The target is a ribosomal L7Ae/L30e/S12e/Gadd45 family protein from Candidatus Stercoripulliclostridium. The site consists of a strand and the helices and loops around it, faced by helices 1 and 3 of an 83-residue minibinder.

Target sequence: MKQSIIDLLSADKVIGLRQVNRGIGDDAIRCVLIAADTEERIRRELTALCRSRGVPVRFVPSKEELGKAVGIDVDCATVGILKVRSAVSANGLSTETK

Starting binder: NPAEALLRLAERWAAAFLRIVRQYGSREAVRRFRRRVARYRRRIRRLRAQGRTERAMALIASMLDDIDEMLERVIEARERQQQ

The two are predicted to dock like this:
Amino acid sequence: MKQSIIDLLSADKVIGLRQVNRGIGDDAIRCVLIAADTEERIRRELTALCRSRGVPVRFVPSKEELGKAVGIDVDCATVGILKVRSAVSANGLSTETK
Amino acid sequence: NPAEALLRLAERWAAAFLRIVRQYGSREAVRRFRRRVARYRRRIRRLRAQGRTERAMALIASMLDDIDEMLERVIEARERQQQ
């Protein structure tokens, strides 16, 4: 089911290429937002990684607009929308970090 | 006002996407984009004038999702041309 982009922008997320790549590797990302004016090589590589991992990709017109949408004062090339934790996964949130 | 804020976002995104379509897309793609945005704008204005704020916000969200889909197509087409 395809969630609206407005709802995705309001969800918990990680910001920036480094955090997005790490999150994909940790299987923590359910959707990646990419600014359309991101450098083509980066955009292609990230899109290919997402495709290989079954992570949907959505686009925002520019880095400036994505930065504004996530509330930072700088341009943002990409954002990773975090998976919603299940009740089973919830036992890892509190007990593992204390 | 949430509806006004969302509409301003959609107008900025439409303008930003138009710049991309003018740079990478065909003249036909530009005309299609402009017509689609105009249709959204008229429908949103009508709903707001009727006081149907929730319907207007849903249509604005649909406009943003439509822009997302159009971006994907433009990017794919550009990558084919850059081969």

The target's strand, V57 to V60, offers both side chains and backbone groups and leads into P61. Nearby are its hydrophobic I5 and I6 and its charged E40, R43 and E65. All structures and mutation effects here come from computational prediction, not measurement.

The first variant is E72->Q + I75->L, in binder helix 3. Both original residues rest on target F59, and I75 also meets target A36 and R43. The pair is predicted to strengthen binding over the starting design and becomes the current lead. Q72 adds a hydrogen bond to the target's V57 backbone, L75 keeps target R43 and F59, and binder F17 gains target F59 and V60. Closer engagement of the strand may explain the gain, though neither mutation is tested alone.

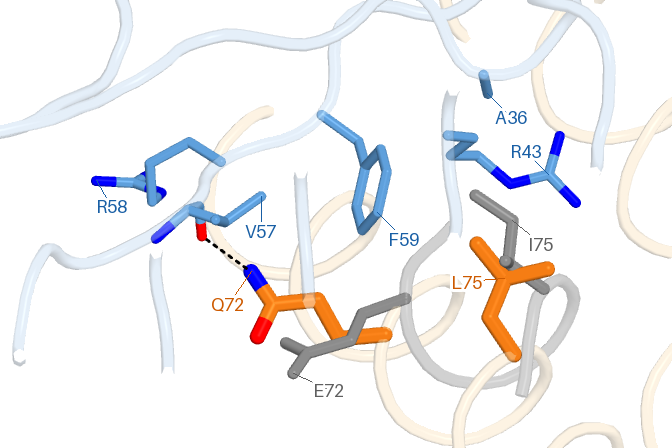
E72->Q + I75->L near target R43, V57 and F59, with old side chains gray, new ones orange and target residues blue. These views use one predicted model apiece and draw its polar contacts as dashes; only those that persist from model to model count as bonds in the text.

Next is D68->W + R78->S. Binder D68 forms a salt bridge with target R58 and a hydrogen bond to the F59 backbone, while R78 pairs with target E40. Predicted affinity falls. W68 keeps the backbone bond and reaches target I5, L8 and L33, but S78 makes no lasting contact, and binder D65 loses its bridge to target R58. The added packing apparently does not repay the disturbed charge pairing.

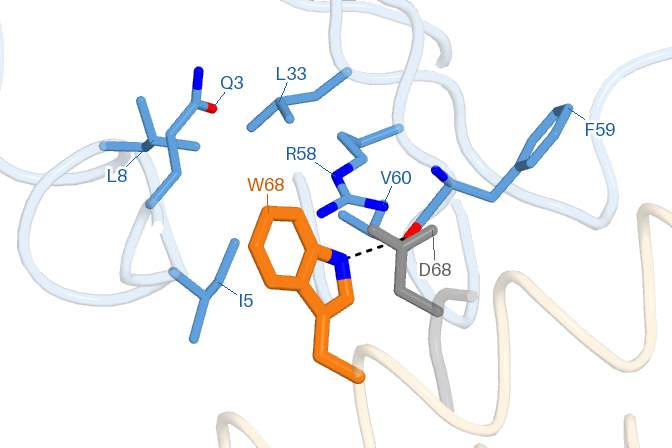
D68->W among target I5, L8, L33, R58 and F59.

W13->L + L75->Y changes both helices. Binder W13 spans target I5, L9, V60 and P61 and hydrogen-bonds to E65, while L75 lies against target R43 and F59. The variant comes out far behind in the prediction, and the binder cannot be placed reliably. Leucine may underfill the broad patch at position 13, or tyrosine may crowd position 75.

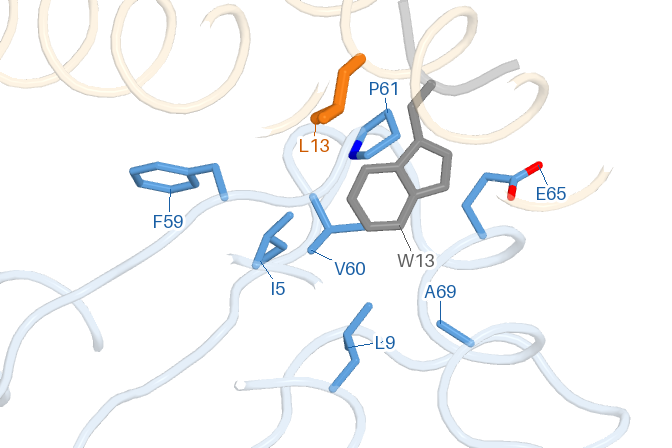
W13->L with target I5, L9, V60, P61 and E65.

In A16->K + L71->D, the residues replaced touch target P61 and F59, respectively. The predicted effect is strongly negative. No dependable arrangement of the complex emerges. Both mutations bring a charge to a nonpolar contact, where shedding water is probably costly.

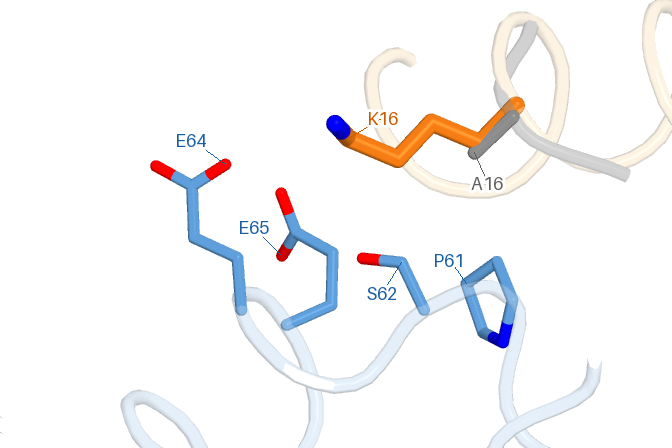
A16->K near target P61, S62, E64 and E65.

R12->Q + R78->I replaces two binder arginines. R12 pairs with target E65 while lying near the positive K68, and R78 pairs with target E40. This variant is computed to be unfavorable. The binder shifts, Q12 bonds to the target's E65 backbone, and I78 finds no stable partner. Binder W13 also loses target I5 and its hydrogen bond to E65. One or both salt bridges may help hold the helices in register.

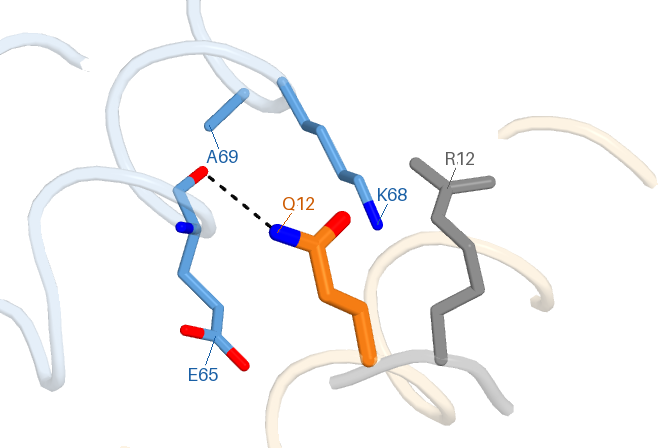
R12->Q near target E65 and K68, with the old binder superimposed on the new pose.

R12->Y + L64->R alters the same partner of target E65, along with a leucine that covers target I5 and I6. Predicted affinity drops sharply. The binder's placement becomes too uncertain to read contacts from. Arginine is plausibly a poor match for two isoleucines, and tyrosine cannot supply the salt bridge.

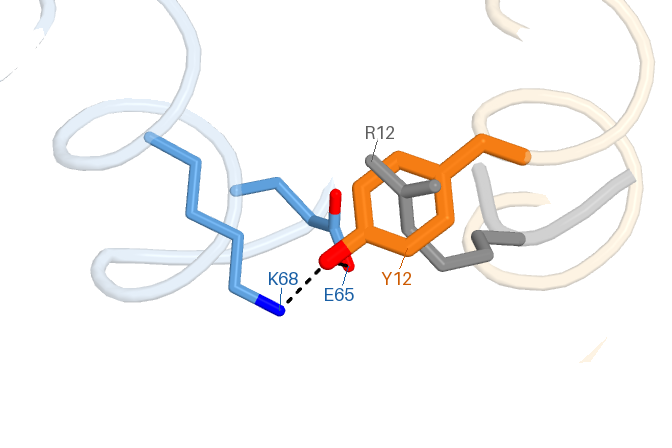
R12->Y beside target E65 and K68.

The single mutation F17->D replaces a helix 1 ring lying across target F59, V60 and P61. It is predicted to weaken binding greatly. D17 holds no consistent contact, and the hydrogen bonds from binder W13 and Q72 disappear too. A short, charged side chain cannot cover this hydrophobic stretch, and the ring seems to support the surrounding interactions as well.

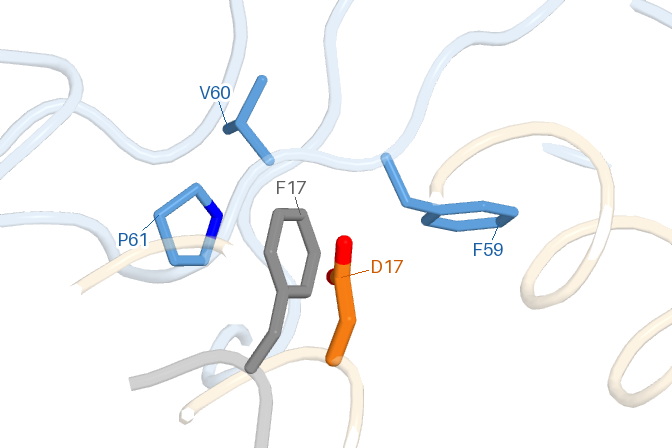
F17->D opposite target F59, V60 and P61.

A16->M + I20->V also falls in helix 1, where A16 meets target P61 and I20 meets target A36 and D37. The pair is computed to be highly unfavorable. M16 reaches target P61 and E65, V20 only grazes P61, and binder W13 no longer packs against target E65. Methionine may wedge the surfaces apart, while valine may be too short for the target's A36 loop.

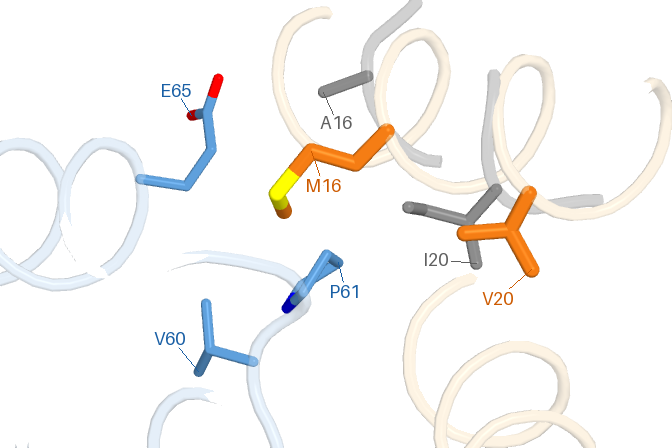
A16->M + I20->V near target V60, P61 and E65, with the old binder overlaid on the new pose.

I20->Y + A61->G changes the contact with target A36 and D37, plus an alanine that just brushes target I6. Predicted affinity is essentially unchanged, and the current lead stays. Y20 retains target A36, and G61 remains marginal. Binder L71 gains target V60 and P61 and binder E79 pairs with target R43, but binder F17 loses target F59 and V60. Such gains and losses may cancel.

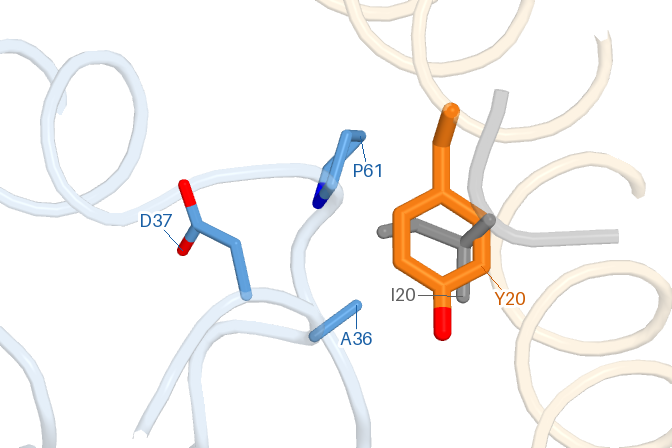
I20->Y with target A36, D37 and P61.

A16->G removes the methyl group that rests on target P61. Predicted affinity rises markedly, making this the current lead. G16 scarcely meets the proline and no new contacts appear, so the contacts alone do not explain the result. Glycine usually costs helix stability, but here it may let helix 1 sit more comfortably against the target, consistent with the setbacks in variants carrying lysine or methionine at this position.

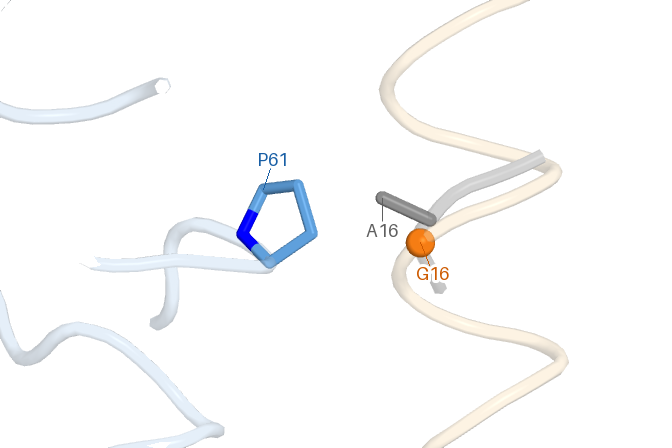
A16->G next to target P61.

On this background, L64->R + D68->F replaces the leucine on target I5 and I6 and the aspartate that engages target R58 and F59. The prediction puts it far behind, with no trustworthy bound structure. Both variants containing R64 behave this way, which suggests that charge is unwelcome there, although each carries a second mutation.

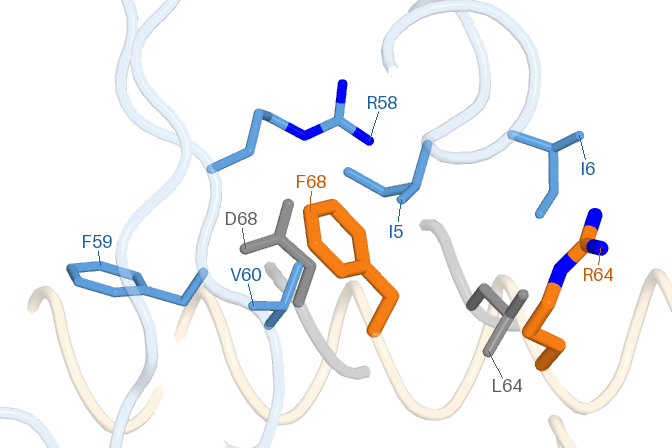
L64->R + D68->F near target I5, I6, R58 and F59.

In I20->L + D65->L, the original isoleucine touches target A36 and D37, and the aspartate bonds to the target's I5 backbone and pairs with its R58. Binding is predicted to weaken substantially. L20 meets target A36 and P61, while L65 only skims target K2, Q3 and R58. Binder Y24 and L64 also lose contacts. Leucine cannot replace the polar bonds of D65, a likely cost, though the altered shape at position 20 may contribute.

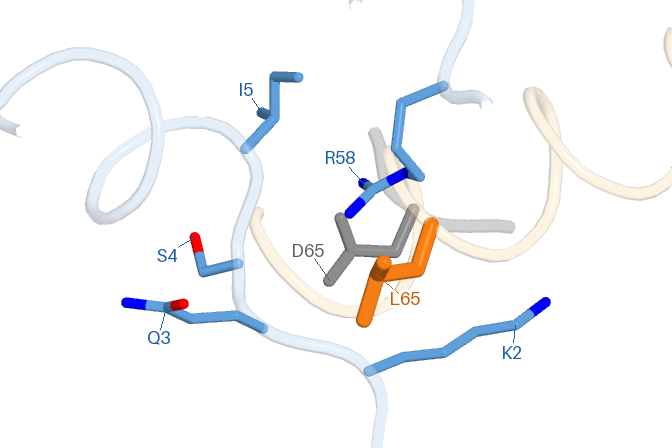
D65->L beside target K2, Q3, I5 and R58.

W13->F + E79->D changes the ring on target I5, V60, P61 and E65, and a glutamate that hardly reaches target R44 and R51. The variant comes out ahead in the prediction and becomes the current lead. F13 keeps those packing partners without the hydrogen bond to E65. D79 pairs with target R43 and lies against R44, despite the nearby negative E40. The smaller ring appears sufficient and the salt bridge may help, but their contributions cannot be separated.

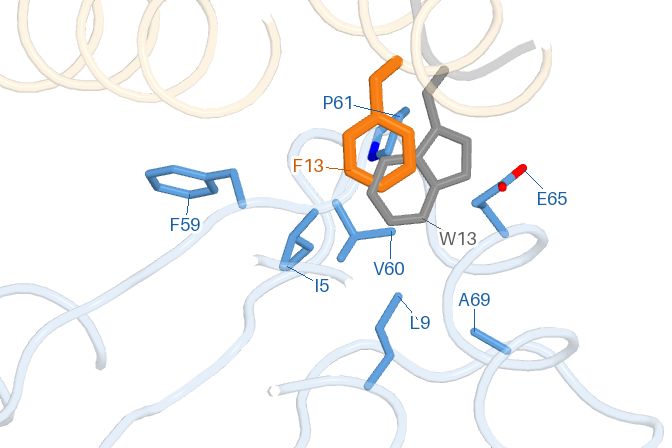
W13->F among target I5, V60, P61 and E65.

F17->Y + L64->V modifies the ring over target F59, V60 and P61 and the leucine on target I5. The predicted effect is negative. Y17 keeps its packing and bonds to the target's F59 backbone, and V64 touches target I5 and I6. However, binder L9 loses target I6 and binder F13 loses target I5, so the overall fit may be poorer.

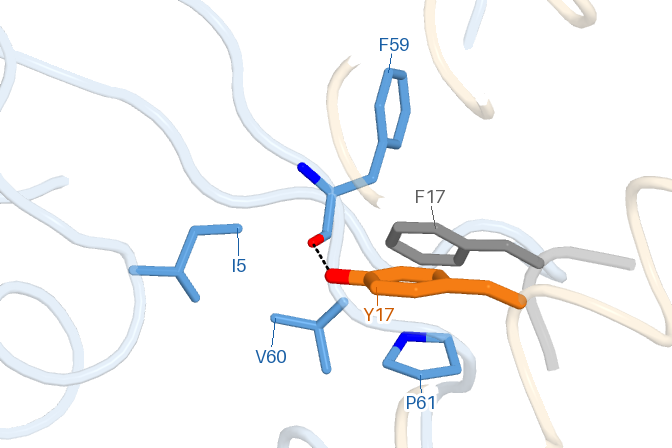
F17->Y with target I5, F59, V60 and P61.

F17->Y alone adds a hydroxyl to the same ring on target F59, V60 and P61, leaving binder L64 in place. This is also computed to be unfavorable. The backbone hydrogen bond forms again and the packing persists, so the contacts offer no clear explanation. Burying the hydroxyl may cost more than its bond returns.

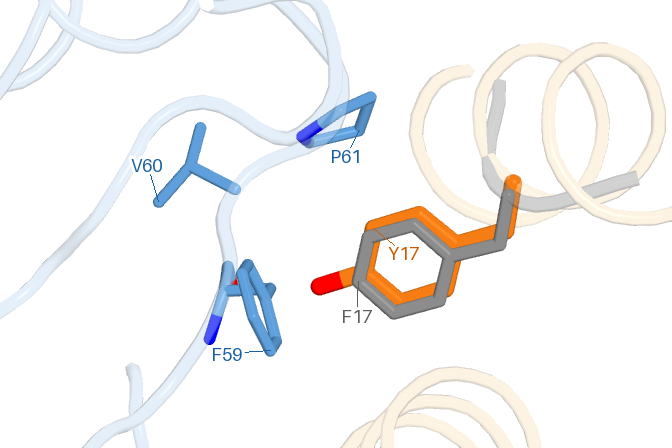
F17->Y as a single mutation, facing target F59, V60 and P61.

D68->S shortens the residue that pairs with target R58 and bonds to the F59 backbone. The predicted effect is about neutral, and the current lead is retained. S68 preserves the backbone bond while giving up the salt bridge, and binder L64 moves from target I5 to I6. This particular bridge therefore seems dispensable, perhaps because binder D65 also pairs with target R58.

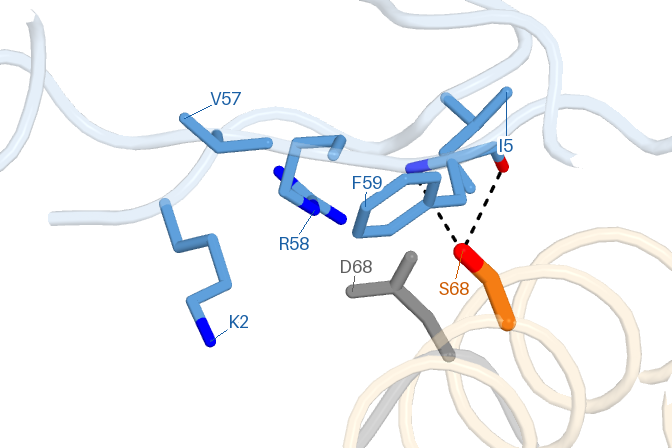
D68->S near target I5, V57, R58 and F59.

The best design overall carries W13->F + A16->G + E72->Q + I75->L + E79->D and is predicted to bind far more strongly than the starting binder.

Final binder: NPAEALLRLAERFAAGFLRIVRQYGSREAVRRFRRRVARYRRRIRRLRAQGRTERAMALIASMLDDIDEMLQRVLEARDRQQQ

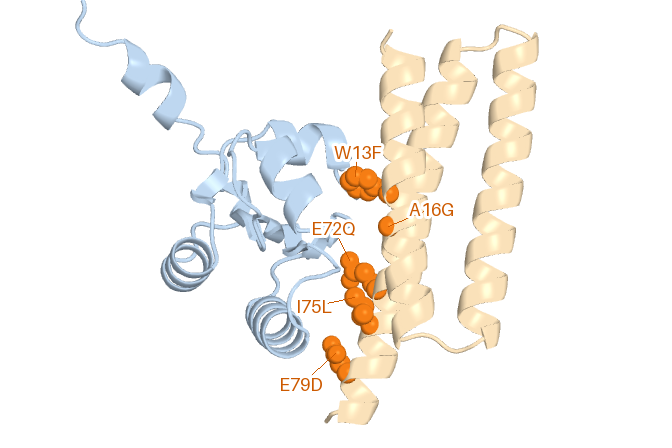
The whole final complex, with the target pale blue, the binder pale orange and side chains that differ from the start as orange spheres.

The predictions favor a binder that covers the target's F59, V60 and P61 and the neighboring I5 and I6 with nonpolar side chains: phenylalanine at binder positions 13 and 17, and leucine at 64, 71 and 75. The clearest evidence, from single mutations, supports phenylalanine at 17 and glycine at 16, opposite target P61.

Around this core, they favor polar residues at binder 68 and 72 that bond to the strand's backbone, with aspartate or serine serving at 68 and glutamine at 72. Complementary charges complete the modelled interface: binder R12, D65, R78 and D79 pair with target E65, R58, E40 and R43, respectively, though none is tested alone.

The predictions argue against aspartate or tyrosine at binder 17. With less certainty, since the mutations come in pairs, they also disfavor long side chains at 16, charge at 64 or 71, loss of the ring at 13, and removal of the charges at 12, 65 and 78.